A surface that mixes leucines with arginines and lysines poses a chemical problem: a binder must cover greasy side chains without stranding the charges beside them. Here that surface belongs to a helix-turn-helix transcriptional regulator from Bacillota, and the binder is an antibody Fv.

Target: MTNKNNYGIIVLTKKEGLKTRMENRIKELRKPLGLSQHRLGKRSGVTRITINRIETENTVPTLKVANDIANTLGVCIYQVFDLDGTGRYKCLNCNCDNN

Starting design: VH: QVQLVQSGAEVKKPGASVKVSCKASGYIDDDNTIHWVRQAPGQGLEWMGYIIPNVDFTKYAQNFQDRVTMTRDTSISTAYMELSRLRSDDTAVYYCARPKFSDKDPSEPYWGQGTTVTVSS VL: DIVMSQSPSSLSASVGDRVTITCKSSQSLSSVGFGVDGVAWYQQKPGKSPKLLIYWASKRYSGVPDRFSGSGSGTDFTLTISSLQPEDFATYYCQQFPISVTFGQGTKLEIK

Here is the predicted structure of the unmutated complex.
């Protein structure tokens, strides 16, 4: 995020940056599988607080954390995180998770 | 109390498809997972896959990946399992089930009554 | 793929006996998804749908008698019936979850 100068640009960039946080289906996938935020965090190598921040879109996870969450859920990363912003939760260039 | 009620027995020829329904009598919570499990005569339980109806998410067992489709119609609280290109060794009782994986899940685990599918020439 | 290998395949015992059924996973369930075992145990009687006994390896489902207990971690899991009752005739299955959802082959428990 570029903070080049003036009030208007900085304010808009921060608001737009917050609105572009990555959507996910962590809650919708973990709960039916019996995984609390605590268990998911423990199995993904992060705290429950961090899981909550990711799940509520307050923090974008690193690639490593996102992959560890997906592996814990037993599904492809594309099915957990809206990586392309389309809300489809599908990788168009690979054959993930339907196997 | 939720019950899972499955469609009736089916007799099919090799190469055909079968579609088994699983209706929640009562109320179904959007946070439910519906699993499909089959049991051939005298054999053990074989997991086929699950669907999470709320997000229309499916995961299939590797052995069924290219032949099984799981869908739902939330307006009538019904999940479906369709198995294509049937073979005689697909003869089995097919169950839908709501398992329990969490202490905090208010839903009780429940299995449908089973649907007998017979595949014979 | 995670395979659950269950033993014995069948077992005969008398009322009052202590019975132990084992289930081994082809991979450590502690290492899959970083260390929480997801094993359930089911009881199935002839002509009936399976019933849940134990989930998360050791947690007894509500209403299951306390003679049923589960234990284990890693690759080795057990179901124990501490004092066998006549109604415990059944086939018992282990199941692993949530990474790969597979069942053991089953253990048929017969009473002498």
């Amino acid at each position: 995020m570029t903070n080049k100068n003036n009030y208007g640009i900085i304010v808009l960039t921060k608001k737009e940056g917050l609105k572009t946080r990555m959507e996910n289906r962590i809650k919708e996938l973990r709960k039916p599988l019996g995984l609390s935020q605590h268990r998911l965090g423990k199995r993904s190598g992060v705290t429950r607080i961090t899981i909550n921040r990711i799940e509520t879109e307050n923090t974008v996870p690193t690639l490593k954390v996102a992959n560890d969450i997906a592996n814990t859920l037993g599904v492809c990363i594309y099915q957990v995180f809206d990586l392309d912003g389309t809300g489809r939760y599908k990788c168009l260039n690979c054959n993930c998770d339907n196997n | 109390q939720v019950q899972l009620v499955q469609s009736g027995a089916e007799v099919k020829k090799p190469g055909a498809s079968v579609k088994v329904s699983c209706k929640a009598s009562g109320y179904i919570d959007d946070d439910n997972t519906i699993h499909w499990v089959r049991q051939a005569p005298g054999q053990g339980l074989e997991w086929m896959g699950y669907i999470i109806p709320n997000v229309d998410f499916t995961k299939y067992a590797q052995n069924f990946q290219d032949r099984v489709t799981m869908t739902r119609d939330t307006s009538i609280s019904t999940a479906y399992m369709e198995l294509s290109r049937l073979r005689s060794d697909d003869t089995a009782v097919y169950y839908c089930a709501r398992p329990k994986f969490s202490d905090k899940d208010p839903s009780e685990p429940y299995w449908g009554q089973g649907t007998t599918v017979t595949v014979s020439s | 793929d995670i395979v659950m290998s269950q033993s014995p395949s069948s077992l005969s015992a008398s009322v009052g006996d202590r019975v132990t059924i084992t289930c081994k996973s082809s991979q450590s369930l502690s290492s899959v998804g970083f260390g929480v075992d997801g094993v359930a145990w089911y009881q199935q009687k002839p002509g009936k749908s399976p019933k849940l006994l134990i989930y998360w390896a050791s947690k007894r489902y509500s209403g299951v008698p306390d003679r049923f207990s589960g234990s284990g971690s890693g690759t080795d899991f057990t179901l124990t019936i501490s004092s066998l009752q006549p109604e415990d005739f059944a086939t018992y299955y282990c199941q692993q979850f949530p990474i790969s959802v597979t069942f053991g082959q089953g253990t048929k428990l017969e009473i002498k």

Every structure and binding effect below comes from computation, not measurement. Numbering runs sequentially along each chain, following no antibody scheme. Binder residues are marked heavy or light, and unmarked residues are the target's. Each trial modifies the incumbent, the best design so far, and is compared with it.

## Trial 1

Heavy Y50 rests against L33, while light K59 has no steady target contact. What does heavy Y50H/light K59D do to affinity?

It lowers predicted affinity sharply. No reliable bound structure emerges, so contacts cannot explain the drop. The smaller, more polar histidine may cover L33 poorly, but either change could be responsible.

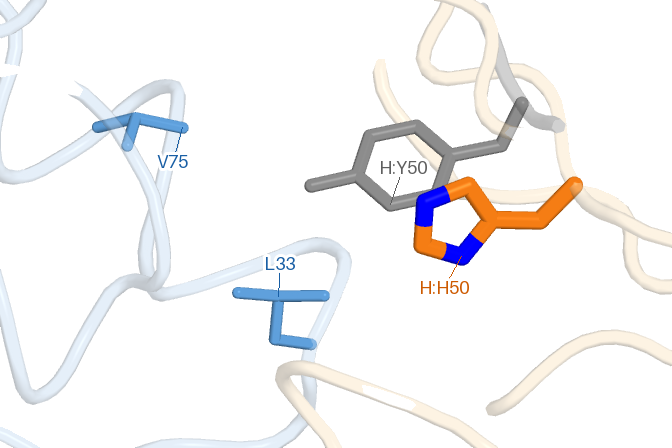
Heavy Y50H near L33 and V75, with the old side chain gray, the new one orange and target residues blue. Each close-up shows one of several predicted models, with close polar atoms joined by dashes; the text counts only contacts that most of the models share.

## Trial 2

Heavy F57 lies against L29, V75 and Q79, and light P98 against L33. Is binding preserved in heavy F57V/light P98L?

Yes, predicted binding is essentially preserved, and the incumbent stays. The valine keeps only L29, and the leucine meets R43. Heavy I52 gains L33 while heavy D31 loses its salt bridge to K31, so gains and losses may cancel.

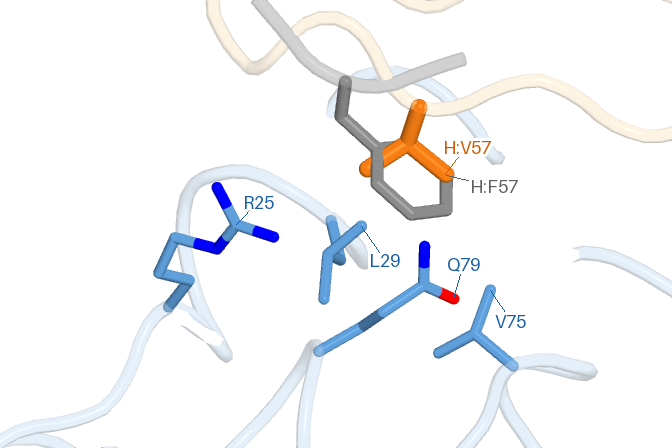
Heavy F57V with R25, L29, V75 and Q79.

## Trial 3

Light V36 grazes R43, and light P98 sits on L33. Could light V36Y/P98W cost the binder some grip?

Yes, the modelled grip loosens. The variant cannot be placed confidently on the target, so crowding by the two large rings is only a guess.

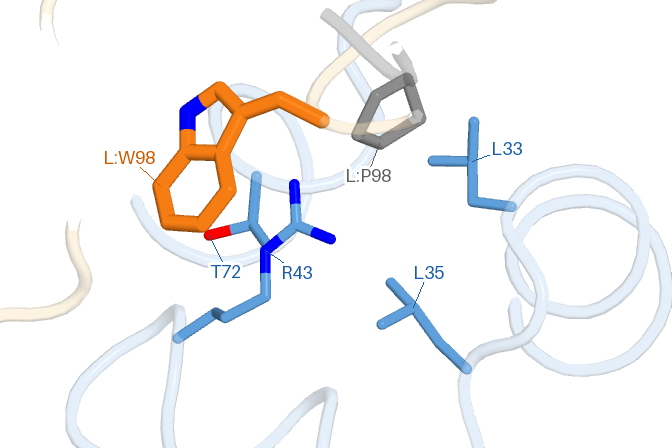
Light P98W with L33, L35, R43 and T72.

## Trial 4

In CDR-H3, heavy F101 contacts L33 and heavy S102 contacts G34. Could heavy F101Y/S102R give a tighter hold?

No, the predicted hold stays similar, and neither change is kept. The tyrosine only brushes L33 and G34, and the arginine only brushes G34. A new contact between light I99 and L73 may compensate.

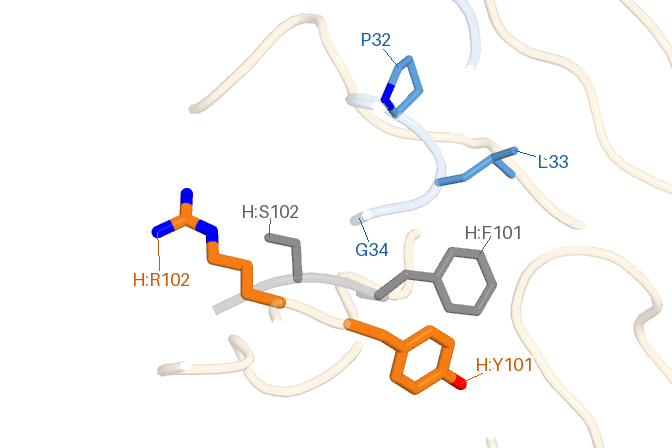
Heavy F101Y/S102R with P32, L33 and G34.

## Trial 5

Heavy F101 leans on L33, while light G33 skims R43, S44 and T72. If the budget covers only improved binders, does heavy F101T/light G33E qualify?

It doesn't; predicted binding goes down. There is no trustworthy complex to inspect, though trading a phenyl ring for small, polar threonine plausibly uncovers L33. The glutamate may also contribute.

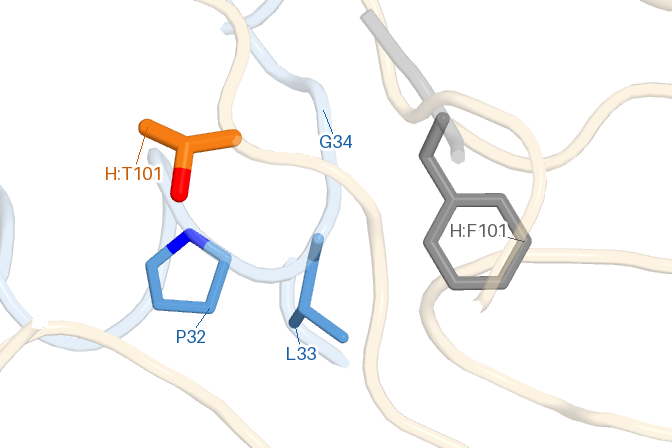
Heavy F101T, laid onto the earlier design's pose, with P32, L33 and G34.

## Trial 6

Heavy F57 spans L29, V75 and Q79, and light V32 just reaches R43. What does heavy F57V/light V32G do to affinity?

It raises predicted affinity, and both changes enter the incumbent. The new valine retains L29 and the glycine has no steady partner, but heavy I52 gains L33 and light I99 gains L73. Smaller side chains may let neighbours settle onto these leucines. Heavy F57V also appears in the neutral trial 2, so its companion seems to matter.

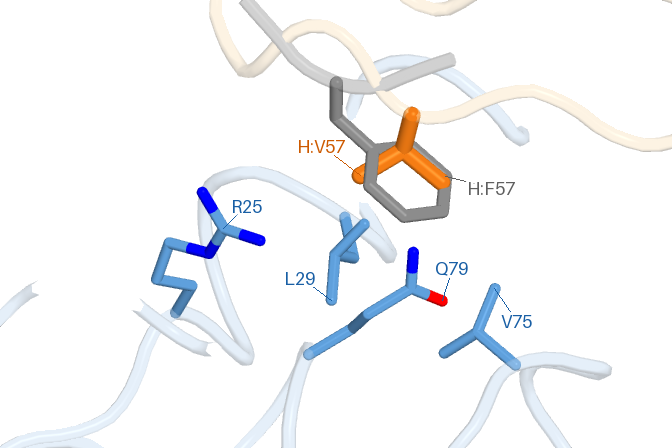
Heavy F57V beside R25, L29, V75 and Q79.

## Trial 7

Heavy K104 has no steady partner, and light V36, in CDR-L1, lies against R39. Is binding preserved in heavy K104E/light V36D?

It is preserved and improved in the prediction, and both changes are kept. Light D36 still lies against R39, but adds a salt bridge to it and a backbone hydrogen bond with R43. Heavy V55 gains a backbone hydrogen bond with R25 and light S31 meets R43, though heavy I52 leaves L33. Heavy E104 makes no steady contact, yet both changes shift the charge negative, which probably suits these arginines.

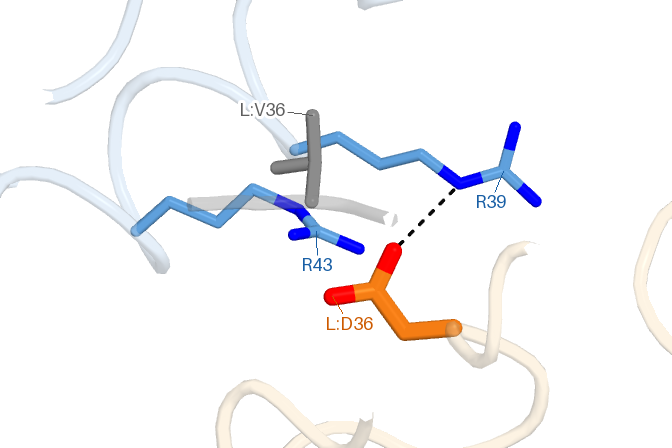
Light V36D with R39 and R43, the old binder laid onto the new pose.

## Trial 8

Heavy D31 lies along K31 and forms a salt bridge with it, while light G32 grazes K42. Could heavy D31I/light G32E cost some grip?

No, the computed grip stays as before, and so does the incumbent. The isoleucine merely brushes P32, the glutamate finds no steady partner, and heavy S102 gains G34. The K31 bridge may be worth little, as is common for ion pairs exposed to water.

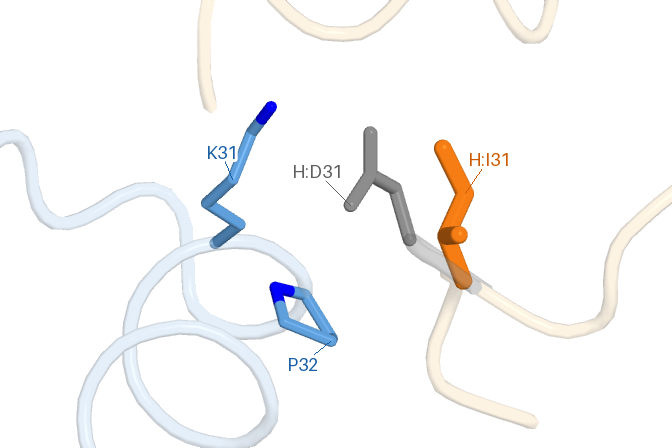
Heavy D31I with K31 and P32.

## Trial 9

In CDR-L3, light P98 covers L33 and L35, and light I99 covers L73. Could light P98W/I99W tighten the hold?

No, the predicted hold is looser. Light W98 meets R43, and light W99 meets N71 and T72. Both positions give up their leucines, suggesting that the rings are too bulky to fit there.

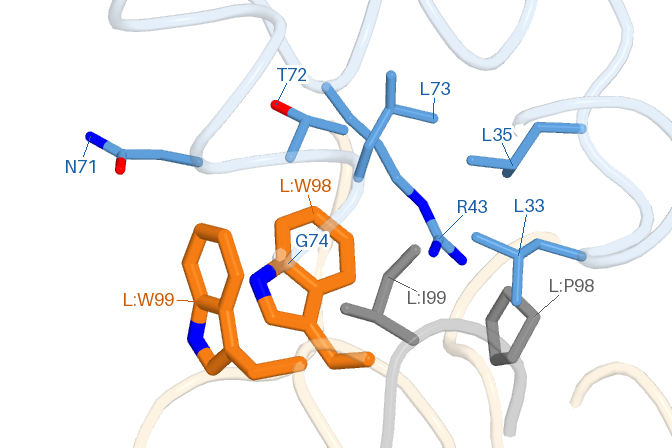
Light P98W/I99W with L33, L35, R43, N71, T72, L73 and G74.

## Trial 10

Heavy D31 pairs with K31, and heavy I52 rests on P32. Does heavy D31R/I52V earn a place in a budget reserved for improvements?

It doesn't; computed binding falls. The valine keeps P32, which the arginine only grazes. Reversing the charge removes the salt bridge and may repel K31, although the shorter valine could share the blame.

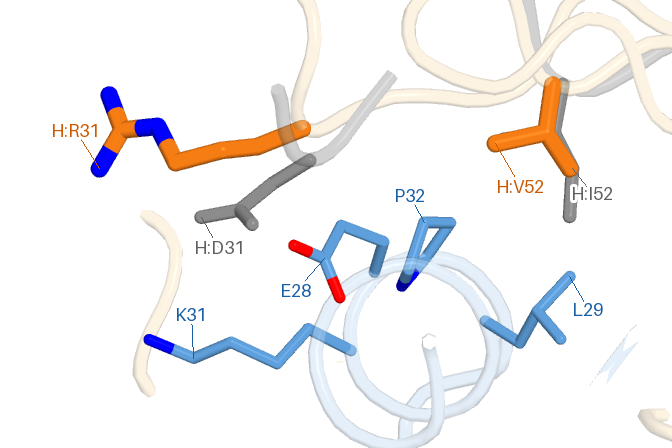
Heavy D31R/I52V with E28, L29, K31 and P32.

## Trial 11

Heavy D56 brushes N98, while light D36 has its salt bridge to R39 and backbone hydrogen bond with R43. What does heavy D56I/light D36F do to affinity?

It lowers predicted affinity greatly. Neither new residue holds a steady contact, and light S31 loses R43, though heavy E104 gains S36. Phenylalanine cannot balance an arginine's charge, making the loss of light D36 the likelier cause, but the pair does not isolate it.

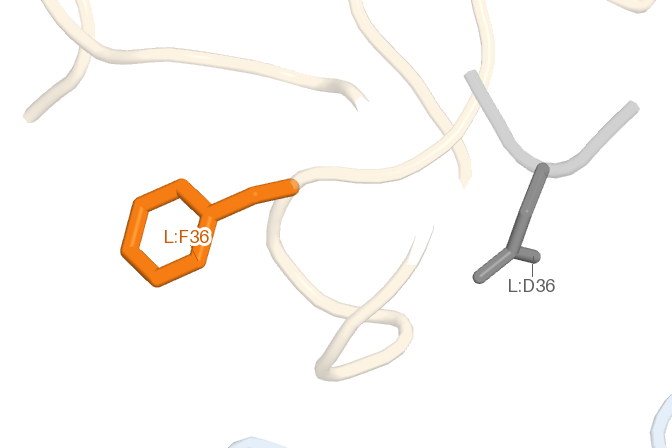
Light D36F, the old binder laid onto the new pose, with no target residue close enough to draw.

## Trial 12

Heavy Y50, in CDR-H2, presses on L33. Is binding preserved in heavy Y50W?

Predicted binding is preserved and improved, and this lone change joins the incumbent. Tryptophan keeps L33 and heavy I52 regains it, while light D36 loses its close packing against R39. The broader ring probably buries the leucine more fully, consistent with the poor showing of the variant carrying histidine here.

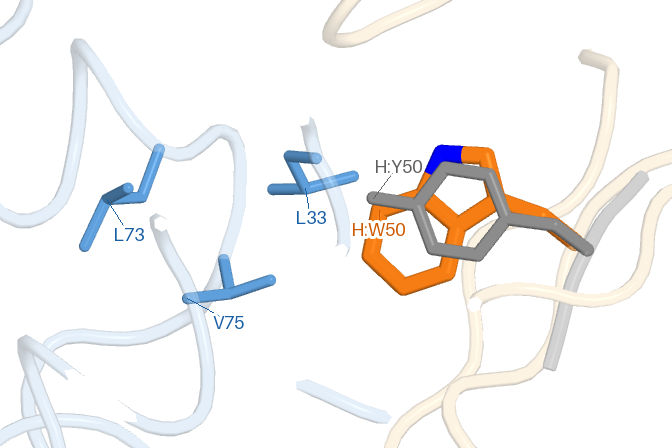
Heavy Y50W with L33, L73 and V75.

## Trial 13

Heavy I52 now touches L29, P32 and L33, and light W56, in CDR-L2, lies against R39. Could heavy I52V/light W56Q cost some grip?

Yes, the modelled grip loosens. The valine keeps only P32, and the glutamine hardly reaches R39. That arginine also loses a salt bridge from heavy D103 and a backbone hydrogen bond from light G35, while heavy Q65 leaves N99. Both the hydrophobic patch and the support around R39 appear to suffer.

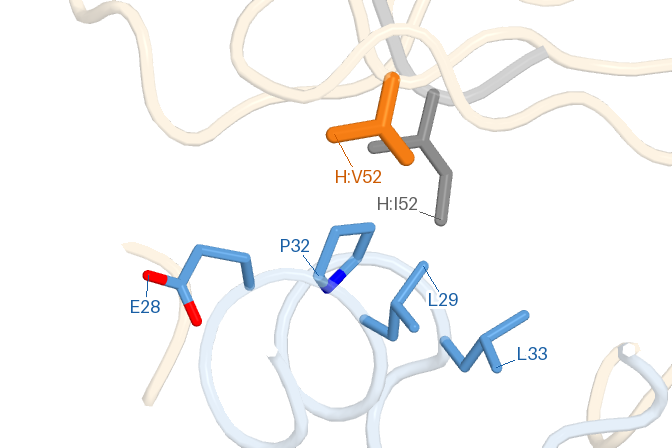
Heavy I52V with E28, L29, P32 and L33.

## Trial 14

Heavy T33 touches P32 and hydrogen-bonds to its backbone, while light I99 contacts T72 and L73. Could heavy T33Y/light I99P give a tighter hold?

No, the expected hold stays similar, and the incumbent stands. The tyrosine touches P32 without the hydrogen bond, and the proline sits on L73 and G74. Light F97 gains L33 as heavy I52 loses it, in what may be an even trade.

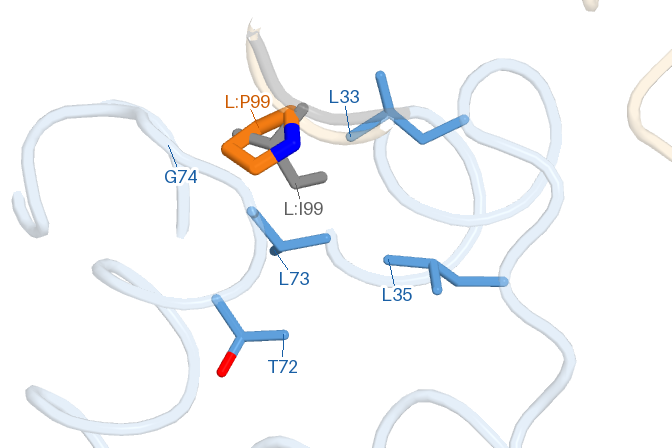
Light I99P with L33, L35, T72, L73 and G74.

## Trial 15

Light P98 rests on L35, and light I99 on T72 and L73. With funds only for better binders, does light P98G/I99Y qualify?

It doesn't; predicted binding drops. The glycine has no steady contact, and the tyrosine reaches only G74. Backbone hydrogen bonds from heavy V55 to R25 and light G35 to R39 disappear, as does the contact of heavy Q65 with N99. A more flexible loop carrying a bulky ring may unsettle the wider interface.

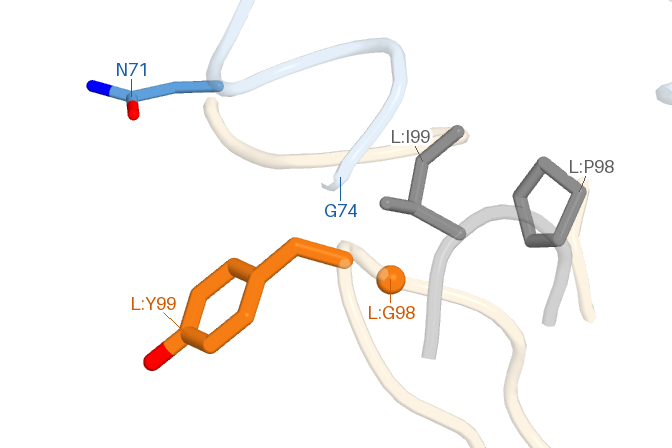
Light P98G/I99Y with N71 and G74, the old binder laid onto the new pose.

## Trial 16

Heavy P99, in CDR-H3, has no steady target contact, while light I99 touches T72 and L73. What does heavy P99V/light I99P do to affinity?

It raises computed affinity, and both changes are carried forward. Light P99 sits on L73 and G74, and heavy V99 has no steady partner. Heavy F101 gains P32 and G34, and heavy V57 gains V75. In exchange, heavy T33 loses its packing against P32, heavy Q65 leaves N99, and heavy D103 loses its bridge to R39. Since light I99P brings no net gain alongside heavy T33Y, the valine may help by reshaping CDR-H3, or that tyrosine may mask a benefit.

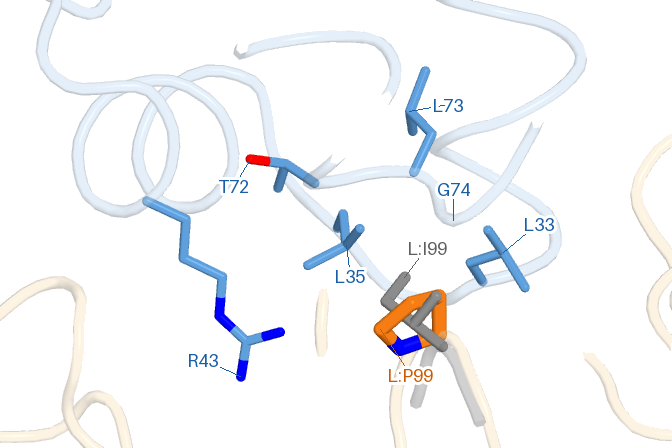
Light I99P with L33, L35, R43, T72, L73 and G74.

## Trial 17

Heavy D31 still lies along K31 and forms a salt bridge with it. Is binding preserved in heavy D31V?

Yes, predicted binding is essentially preserved, and the incumbent remains. The valine touches K31 without the bridge, light D36 again lies against R39, and light K59 comes near that arginine's like charge. This single change supports the inference that the K31 bridge is dispensable.

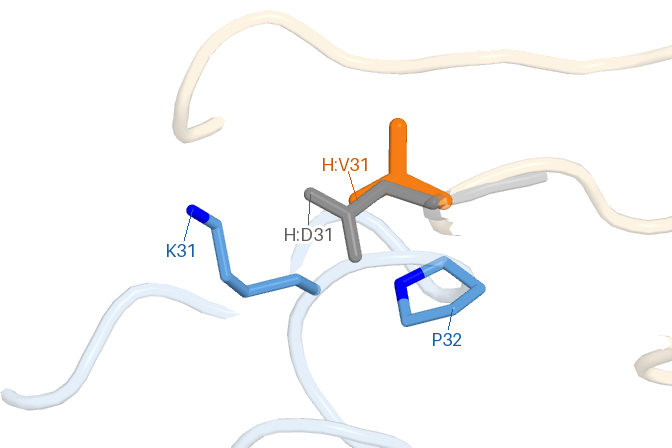
Heavy D31V with K31 and P32.

## What the target wants

The best design is the incumbent from trial 16, carrying heavy Y50W/F57V/P99V/K104E and light V32G/V36D/I99P. It is predicted to bind far better than the start, with a confidently modelled interface.

Final design: VH: QVQLVQSGAEVKKPGASVKVSCKASGYIDDDNTIHWVRQAPGQGLEWMGWIIPNVDVTKYAQNFQDRVTMTRDTSISTAYMELSRLRSDDTAVYYCARVKFSDEDPSEPYWGQGTTVTVSS VL: DIVMSQSPSSLSASVGDRVTITCKSSQSLSSGGFGDDGVAWYQQKPGKSPKLLIYWASKRYSGVPDRFSGSGSGTDFTLTISSLQPEDFATYYCQQFPPSVTFGQGTKLEIK

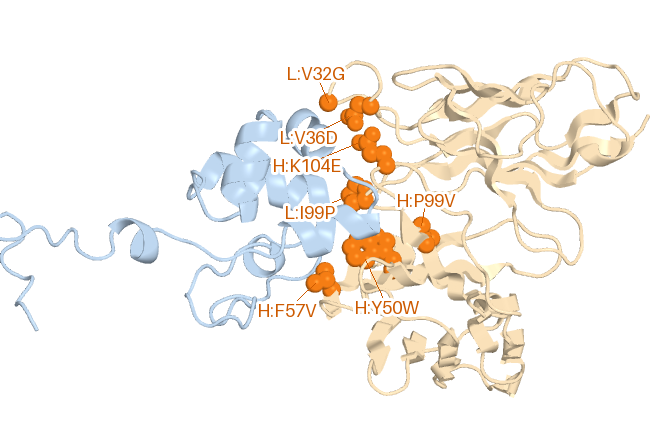
The final complex, with the target pale blue, the binder pale orange and side chains that differ from the start as orange spheres.

The predictions favor hydrophobic cover for L29, P32 and L33: tryptophan at heavy 50, isoleucine at heavy 52 and an aromatic ring at heavy 101, with valine sufficient at heavy 57. Compact prolines at light 98 and 99 suit L35, L73 and G74.

Around R39 and R43, they favor acidic partners. In the final model, light D36 forms salt bridges with both arginines, heavy E104 pairs with R39 and hydrogen-bonds to S36, and light W56 lies against R39. Heavy 31 is more forgiving and accepts valine in place of its acid.

The predictions disfavor variants that shrink heavy 50, 52 or 101 or light 56, put large rings at light 36, 98 or 99, or place arginine at heavy 31. These warnings come from paired changes, so each is provisional; among the gains, only heavy Y50W is tested alone.